# Antibody variants against antibiotic biosynthesis monooxygenase

The target is antibiotic biosynthesis monooxygenase: MYIVGISIYVKEEFREAFIKETLENAKNTRQEPLNLRFDVPQSRDDPNKFFLYEVYKNESGMAAHKETAHYKKWRENVAPMMAKPREGIKYTNLFPETEEAFEAK

The starting antibody Fv, numbered sequentially along each chain, is: VH: QVQLVQSGAEVKKPGSSVKVSCKASGYTFMNYSYHWVRQAPGQGLEWMGEIEPVFGKTDYNQRFKGRVTITADESTSTAYMELSSLRSEDTAVYYCARAETDDFEGLDIWGQGTLVTVSS VL: DIVMTQTPLSLSVTPGQPASISCRSSQSLLHSNGDTYFHWYLQKPGQSPQLLIYEVSNRASGVPDRFSGSGSGTDFTLKISRVEAEDVGVYYCMQSRKNPLTFGQGTKLEIK

The predicted pose of the binder on its target:
């Protein structure tokens, strides 16, 4: 499985617009055949700080995601909202070990 | 169509300056970084510097010792590179190219190049 | 500066035969975020460079699957499974792990 954790910091004036764009992208991403998870937690301490937790079947799933209309719209629209560059880190899954456990809804 | 279109060829005298433009079309200019790469005749590729317009951040190859200035104009979707104190060894084709700002995946779109000839 | 060293510097290939180009970096290109900042470009005669492979093994849009990249750390390889006439040009490796960005010397591919 291909796992990405993305740290996001938005400008305060764009917080609500960022949430709207990101929830739209998240809902559409969950319909992609190779996406297993797309979570959008907001920091309890700083409402302008977010973390995107994304799980794909493999690297091809991430590549396919980046080609979608909903991803391209999101990237274009949220780029000016960033307070600083987004930080993405790749992980391997230790738990859960199976795709079924990530797809449970 | 996504493209970068550069200004035309220039002939310059030693000691002068040149400013090359790079106009983006078909996408949102501010969402990418812009890099300048040059190629002397028959030679390889040399990175000169970059700009990230969203954050107003520049970085330059120290080899040019402050002779390079890279700027961006949001209103015209245009990046610029100015090279000062020109020497004959600055004769080269100058390319602009773009990259993702947050997730560098190479220089994916290149301009057509601008020949700058420095001769006395 | 990170030095990028390509071998061979010149390659002459019969159409339909495979080709392989190596590139070594003077430092590891692996980042703590899990990405390896290594890329391949092709400059066809009279053209601007074009991106072939990014982050070691990912083909850029429109690049045929006969091109493949591999490697890790400091040692990288570009392979062409069956060379075609349109593959003629100069191949460059590049690192983006540290500024200044640096390129290999180039490998000229010609058809016999």
């Amino acid at each position: 499985m291909y796992i990405v954790g993305i740290s996001i910091y938005v400008k305060e004036e764009f917080r609500e617009a960022f949430i709207k764009e990101t929830l739209e992208n998240a809902k559409n991403t969950r319909q992609e055949p190779l996406n297993l998870r797309f979570d959008v937690p907001q920091s309890r301490d700083d409402p302008n700080k977010f973390f995107l937790y994304e799980v794909y079947k493999n690297e091809s799933g991430m590549a396919a995601h980046k080609e979608t209309a909903h991803y391209k719209k999101w990237r274009e629209n949220v780029a000016p909202m960033m307070a600083k560059p987004r930080e993405g880190i790749k992980y391997t899954n230790l738990f859960p070990e199976t795709e079924e456990a990530f797809e449970a809804k | 169509q996504v493209q970068l279109v550069q200004s035309g060829a220039e002939v310059k005298k030693p000691g002068s300056s040149v400013k090359v433009s790079c106009k983006a079309s078909g996408y949102t200019f501010m969402n990418y970084s812009y890099h300048w790469v040059r190629q002397a005749p028959g030679q390889g590729l040399e990175w000169m510097g970059e700009i990230e317009p969203v954050f107003g951040k520049t970085d330059y190859n120290q080899r040019f010792k402050g002779r390079v200035t890279i700027t961006a104009d949001e209103s015209t979707s245009t990046a610029y590179m100015e090279l000062s104190s020109l020497r004959s060894e600055d004769t080269a084709v100058y390319y602009c190219a773009r990259a993702e700002t947050d997730d560098f995946e190479g220089l994916d779109i290149w301009g057509q190049g601008t020949l700058v000839t420095v001769s006395s | 500066d990170i030095v990028m060293t390509q071998t061979p510097l010149s390659l002459s290939v019969t159409p339909g035969q495979p080709a392989s180009i190596s590139c070594r970096s003077s430092q590891s290109l692996l980042h703590s975020n899990g990405d390896t900042y290594f890329h391949w470009y092709l400059q066809k005669p009279g053209q601007s460079p074009q991106l072939l492979i990014y982050e070691v093994s990912n083909r850029a849009s429109g690049v045929p699957d006969r091109f493949s990249g591999s490697g890790s750390g400091t040692d990288f390889t570009l392979k062409i499974s069956r060379v075609e006439a349109e593959d003629v040009g100069v191949y460059y490796c590049m690192q983006s792990r540290k500024n200044p960005l640096t390129f290999g010397q180039g490998t000229k591919l010609e058809i016999k």

All structures here are modeled, so every effect on binding is a prediction, not a measurement.

1. The first mutant carries heavy-chain Thr28Lys + Val54Asn. Thr28, in CDR-H1, packs against target Glu76 and hydrogen-bonds to it, while Val54, in CDR-H2, grazes target Ala79. Predicted affinity rises over the starting design, and this mutant becomes the current lead. Lys28 keeps the packing without the hydrogen bond, and Asn54 brushes target Lys11, Ala79, Pro80 and Met82. A positive charge beside Glu76 may be favorable, but neither replacement can be credited separately.

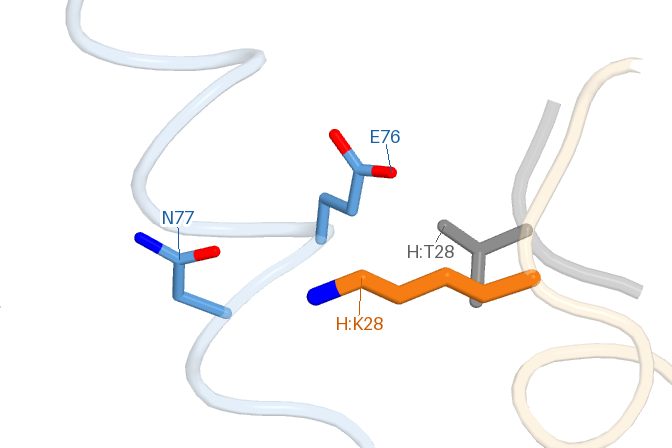
Heavy-chain Thr28Lys beside target Glu76 and Asn77, with the old side chain gray, the new one orange and target residues blue. The close-ups each come from a single predicted structure, whose polar contacts are dashed; the description keeps to bonds found in a majority of the models.

2. Heavy-chain Asn54Asp puts a charge on the residue that lightly touches target Lys11, Ala79, Pro80 and Met82. Predicted affinity falls sharply, and the current lead stands. The mutant cannot be placed reliably on the target. Because the two side chains are nearly the same shape, the likely cost is a carboxylate beside a mostly nonpolar patch.

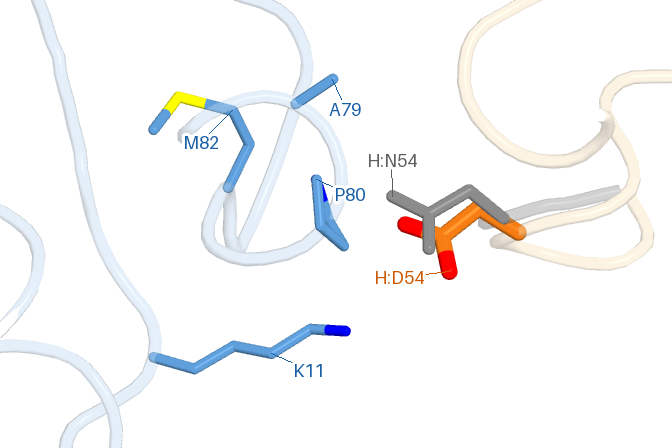
Heavy-chain Asn54Asp laid onto the earlier design's pose, with target Lys11, Ala79, Pro80 and Met82.

3. Heavy-chain Asn31Gln + Asp103His alters two loops. Asn31, in CDR-H1, hydrogen-bonds to the backbone of target Glu76 and rests on Ala79; Asp103, in CDR-H3, forms a salt bridge with target Lys66. The pair is expected to hurt binding badly and is dropped. With no dependable model of the complex, contacts cannot show which replacement is responsible.

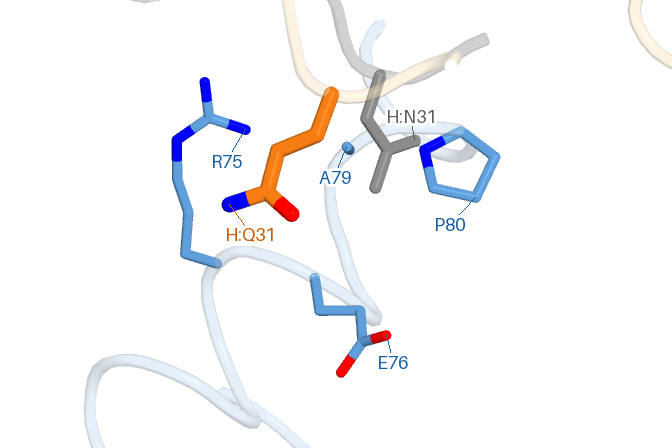
Heavy-chain Asn31Gln with target Arg75, Glu76, Ala79 and Pro80.

4. This mutant carries heavy-chain Phe55Asp + Asp102Trp. Phe55, in CDR-H2, lies across the target loop from Met82 to Pro85. Asp102, in CDR-H3, forms salt bridges with target Arg75 and Arg86, packs against Pro85 and Arg86, and hydrogen-bonds to the Arg86 backbone. Predicted affinity falls far below that of the current lead, and no reliable pose emerges. Losing either the aromatic packing or the charge pairing could account for this.

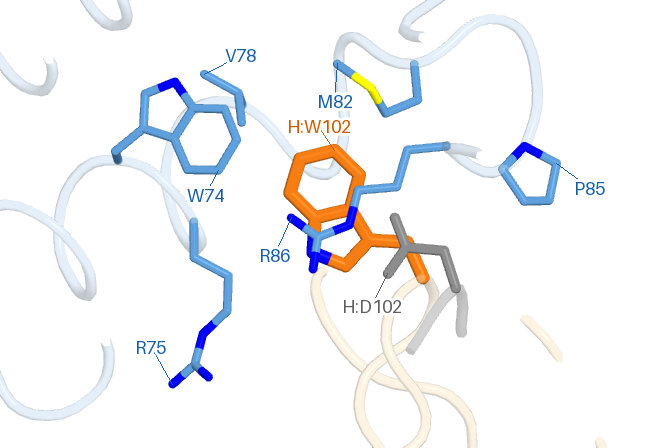
Heavy-chain Asp102Trp with target Trp74, Arg75, Val78, Met82, Pro85 and Arg86.

5. Heavy-chain Asp103Glu lengthens the acid that pairs with target Lys66. Predicted affinity is essentially unchanged, so the current lead keeps Asp103. Glutamate makes the same salt bridge, probably because the flexible lysine accommodates an extra methylene group.

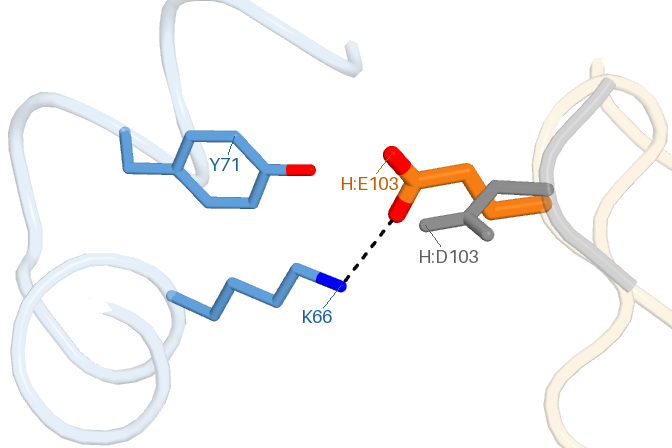
Heavy-chain Asp103Glu with target Lys66 and Tyr71.

6. In heavy-chain Lys28Thr + light-chain Asn33Gly, the outgoing lysine packs against target Glu76. Asn33, in CDR-L1, rests on target Ile89 and shares a backbone-to-backbone hydrogen bond with Lys90. The combination is predicted to diminish binding and is set aside. Thr28 regains its hydrogen bond to Glu76, while Gly33 keeps the backbone bond but loses the Ile89 contact. The cost may lie in reduced packing, a looser loop or the missing positive charge.

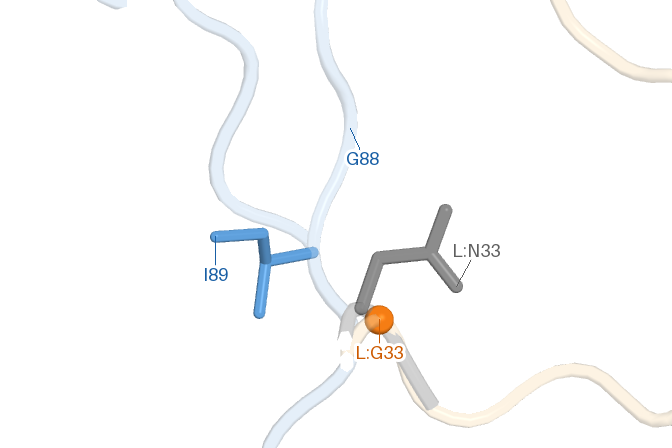
Light-chain Asn33Gly with target Gly88 and Ile89.

7. Light-chain Asp35Phe, in CDR-L1, replaces an acid that packs against target Lys90 and forms a salt bridge with it. The replacement is predicted to boost binding and joins the current lead. Phe35 covers target Gly88, Ile89 and Lys90, and light-chain Glu55 takes over the salt bridge, although heavy-chain Phe55 loses contact with target Met82 and Ala83. The ring probably buries more of the target strand while the lysine still finds a countercharge.

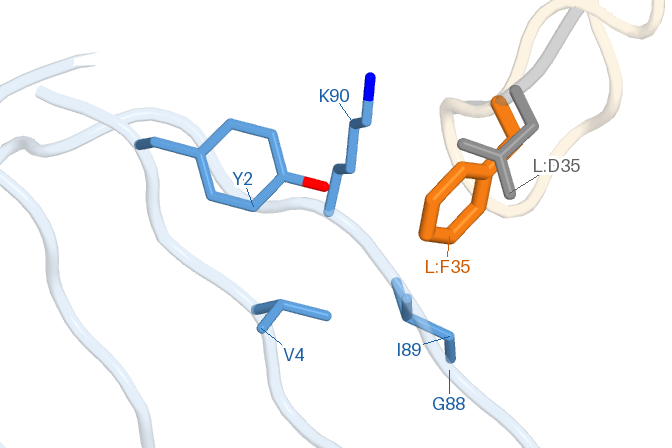
Light-chain Asp35Phe with target Tyr2, Val4, Gly88, Ile89 and Lys90.

8. Heavy-chain Glu100Asp shortens the CDR-H3 acid that pairs with target Arg75. Predicted affinity holds steady, and Glu100 stays. The salt bridge survives, though heavy-chain Asp102 no longer packs against target Pro85. Either length of acid seems able to reach the arginine.

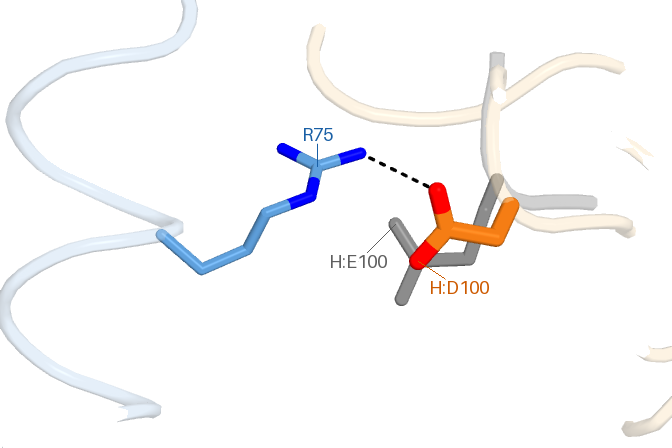
Heavy-chain Glu100Asp with target Arg75.

9. Heavy-chain Lys28Thr + light-chain Asn33Gly returns, now alongside light-chain Phe35. As before, Lys28 touches target Glu76, and Asn33 touches target Ile89 and the Lys90 backbone. Predicted affinity falls, leaving the current lead in place. Heavy-chain Thr28 and Asn31 each gain a hydrogen bond to Glu76, while Gly33 retains only the backbone bond. The added bonds apparently do not make up for what lysine or asparagine supplies.

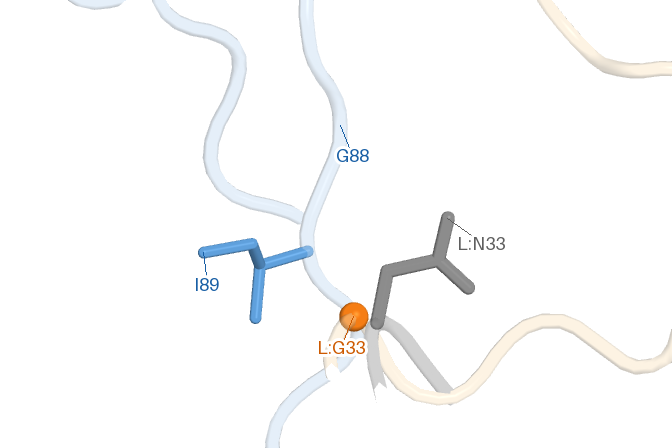
Light-chain Asn33Gly beside target Gly88 and Ile89.

10. Heavy-chain Lys28Arg + light-chain Phe35Glu exchanges the lysine against target Glu76 and the ring over target Gly88, Ile89 and Lys90. This mutant is expected to hurt binding severely and is not kept. Arg28 adds a salt bridge to Glu76 and hydrogen bonds to its backbone and to target Asn77. Glu35 contacts only Lys90, forming a salt bridge as light-chain Glu55 loses its own. Given mutant 7, removal of the ring is the likelier cause, although arginine is not tested alone.

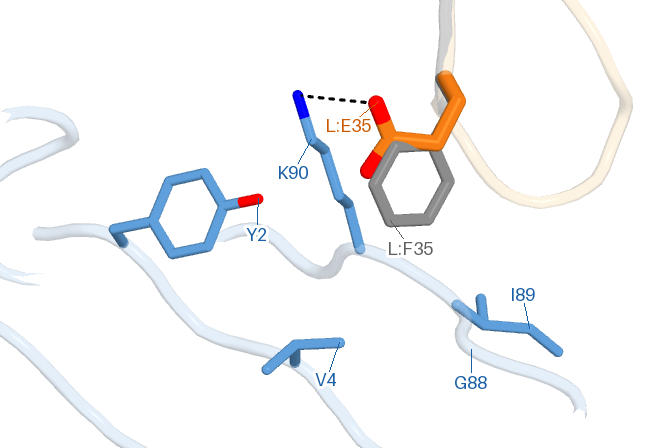
Light-chain Phe35Glu with target Tyr2, Val4, Gly88, Ile89 and Lys90.

11. Heavy-chain Asp103Gln + light-chain Asn33Ile changes a salt-bridge partner of target Lys66 and the asparagine against target Ile89 and Lys90. Predicted affinity falls steeply, so neither is adopted. Gln103 gives up the salt bridge and only skims target Gly88, whereas Ile33 keeps both the packing and the backbone bond. The lost charge pair is the visible difference, but a double replacement cannot establish it as the cause.

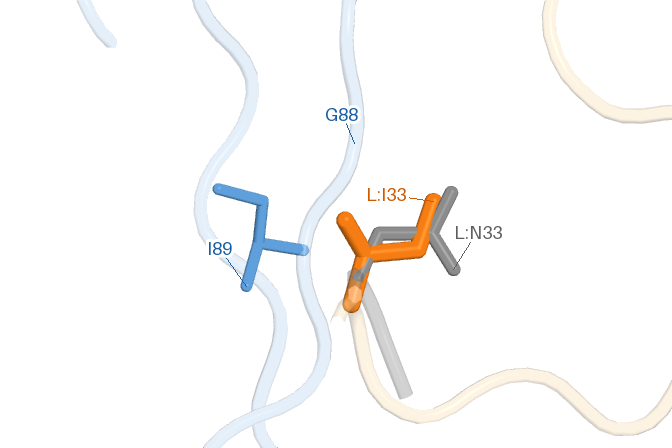
Light-chain Asn33Ile with target Gly88 and Ile89.

12. The replacements here are heavy-chain Asn31Arg + Asp102Ala. Asn31 contacts target Ala79 and the Glu76 backbone; Asp102 lies against target Pro85 and Arg86 and pairs with the latter's charge. The mutant is predicted to diminish binding, and the current lead remains. Arg31 packs against target Arg75, Glu76 and Ala79, bringing two positive charges close together. Ala102 still touches Arg86, but the salt bridge passes to heavy-chain Asp103, and heavy-chain Phe55 regains target Met82. Repulsion from Arg75 and loss of the acid may both contribute.

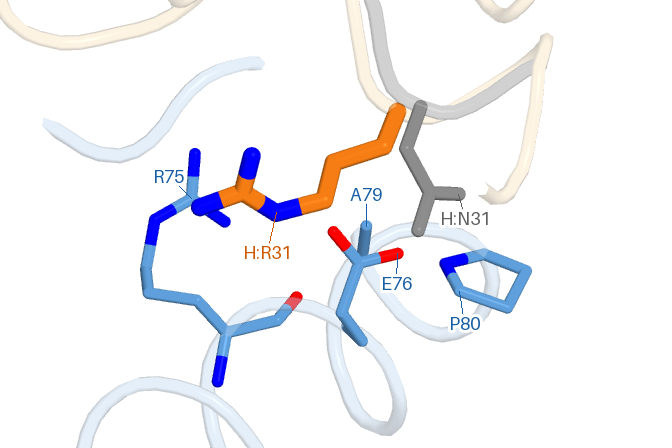
Heavy-chain Asn31Arg with target Arg75, Glu76, Ala79 and Pro80.

13. Heavy-chain Asp103Gln, on its own, neutralizes an acid paired with target Lys66. Predicted affinity is about the same, and the current lead retains Asp103. Gln103 again just grazes target Gly88, so this salt bridge appears dispensable, perhaps because heavy-chain Glu105 also pairs with Lys66. The large loss in mutant 11 therefore points to light-chain Ile33, alone or in combination, though its contacts do not explain why.

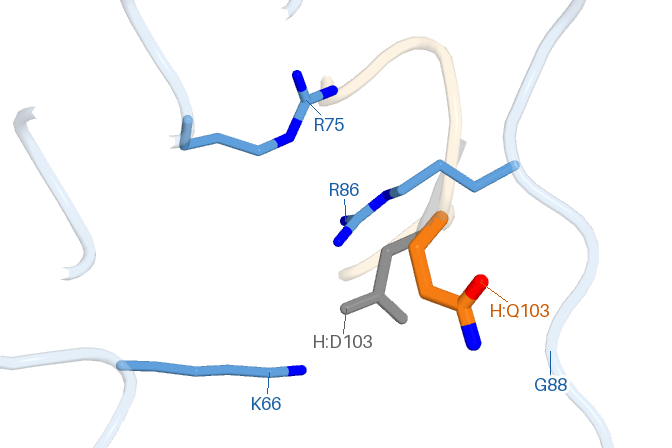
Heavy-chain Asp103Gln with target Lys66, Arg75, Arg86 and Gly88.

14. Heavy-chain Asn54Ile puts a nonpolar side chain where asparagine lightly touches target Ala79 and Pro80. No real change in binding is expected, and Asn54 stays. Ile54 packs against Ala79, and heavy-chain Lys28 gains a hydrogen bond to target Asn77. Taken with mutant 2, this suggests a position that accepts polar or nonpolar residues but tolerates negative charge poorly.

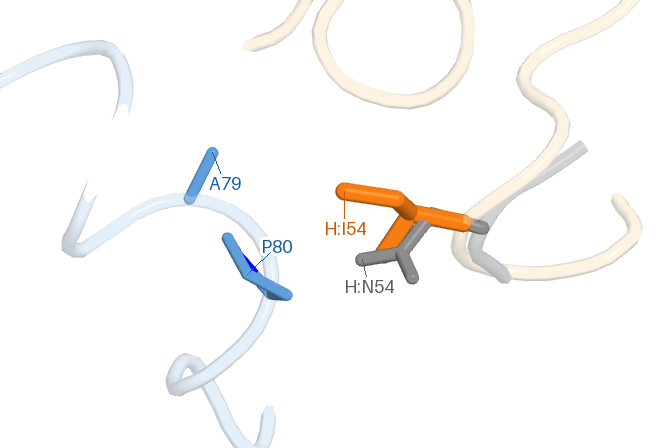
Heavy-chain Asn54Ile with target Ala79 and Pro80.

15. Heavy-chain Asn31Ala shortens the residue that rests on target Ala79 and hydrogen-bonds to the Glu76 backbone. The replacement is expected to help binding and enters the current lead. Ala31 packs against Glu76 and makes a backbone hydrogen bond to target Arg75. Nearby, heavy-chain Lys28 gains a backbone hydrogen bond to Glu76 and a hydrogen bond to target Asn77, and heavy-chain Tyr32 also bonds to Glu76. The smaller side chain probably lets CDR-H1 settle more closely onto the helix.

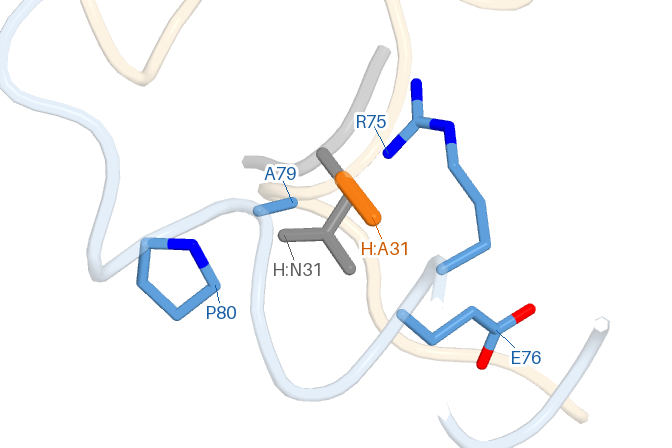
Heavy-chain Asn31Ala with target Arg75, Glu76, Ala79 and Pro80.

16. Light-chain Asn58Val, in CDR-L2, removes an amide that packs against target Glu59 and hydrogen-bonds to it. Predicted affinity stays level, and the current lead is unchanged. Val58 preserves the packing, while light-chain Ser57 supplies a hydrogen bond to Glu59, which may offset the one lost.

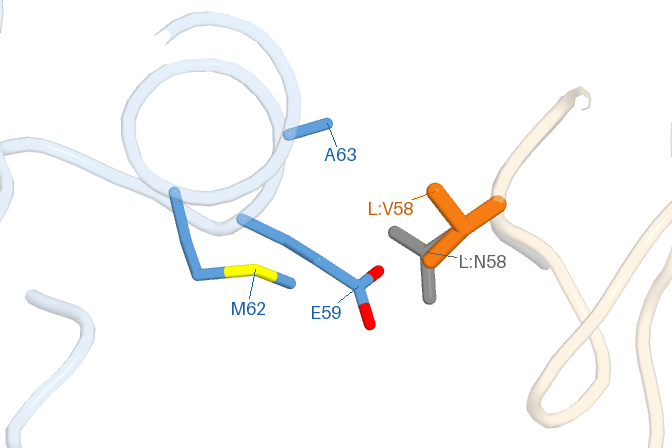
Light-chain Asn58Val with target Glu59, Met62 and Ala63.

17. Heavy-chain Asp102Met + light-chain Asn33Met introduces two flexible, nonpolar side chains. Asp102 touches target Pro85 and holds Arg86 through packing, a salt bridge and a bond to its backbone; Asn33 contacts target Ile89 and the Lys90 backbone. Predicted affinity is little changed, so neither is carried forward. In a shifted pose, Met102 packs against target Trp74, Arg75, Ala79, Met82 and Arg86, with a backbone hydrogen bond to Arg86. Met33 lies against target Val4 and Gly88 through Lys90, with a backbone bond to Tyr2. Broader packing plausibly balances the lost salt bridge, but other contacts also change with the pose.

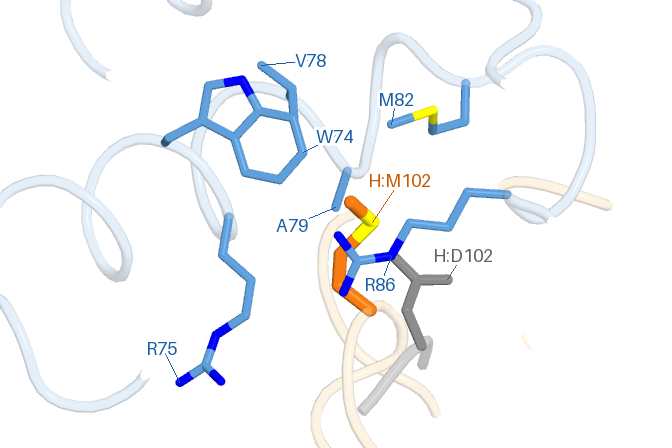
Heavy-chain Asp102Met, with the old binder laid onto the new pose, beside target Trp74, Arg75, Val78, Ala79, Met82 and Arg86.

The best design of the series is mutant 15, whose predicted affinity is far above that of the start. It carries heavy-chain Thr28Lys + Asn31Ala + Val54Asn and light-chain Asp35Phe.

Its sequence is: VH: QVQLVQSGAEVKKPGSSVKVSCKASGYKFMAYSYHWVRQAPGQGLEWMGEIEPNFGKTDYNQRFKGRVTITADESTSTAYMELSSLRSEDTAVYYCARAETDDFEGLDIWGQGTLVTVSS VL: DIVMTQTPLSLSVTPGQPASISCRSSQSLLHSNGFTYFHWYLQKPGQSPQLLIYEVSNRASGVPDRFSGSGSGTDFTLKISRVEAEDVGVYYCMQSRKNPLTFGQGTKLEIK

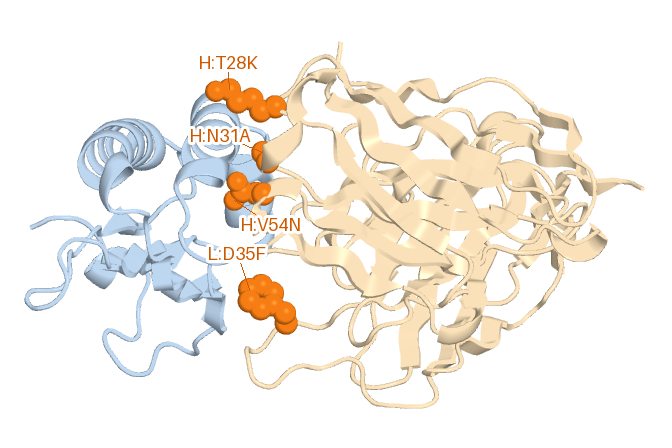
The whole final complex, with the target pale blue, the binder pale orange and side chains that differ from the start as orange spheres.

The predictions favor a close fit on two target surfaces. Against the helix bearing Arg75 and Glu76, they favor a small residue, alanine, at heavy-chain 31, flanked by Lys28 and Tyr32; support for the lysine comes only from paired replacements. Against the strand from Gly88 to Lys90, they favor phenylalanine over an acid at light-chain 35, with light-chain Glu55 pairing with the lysine and Asn33 bonding to the backbone.

Elsewhere in the modeled interface, heavy-chain Phe55 lays its ring on the target loop from Met82 to Pro85, and heavy-chain acids meet the target's basic residues: Glu100 with Arg75, Asp102 with Arg86, and Asp103 and Glu105 with Lys66. There is some latitude, since heavy-chain 100 accepts either acid, heavy-chain 103 accepts glutamate or glutamine, heavy-chain 54 accepts asparagine or isoleucine, and light-chain 58 accepts valine. Methionines at heavy-chain 102 and light-chain 33 are tolerated together.

The predictions argue most directly against aspartate at heavy-chain 54 and an acid at light-chain 35. On the weaker evidence of paired replacements, they also disfavor glycine or isoleucine at light-chain 33, long side chains at heavy-chain 31, aspartate at heavy-chain 55, and tryptophan or alanine at heavy-chain 102.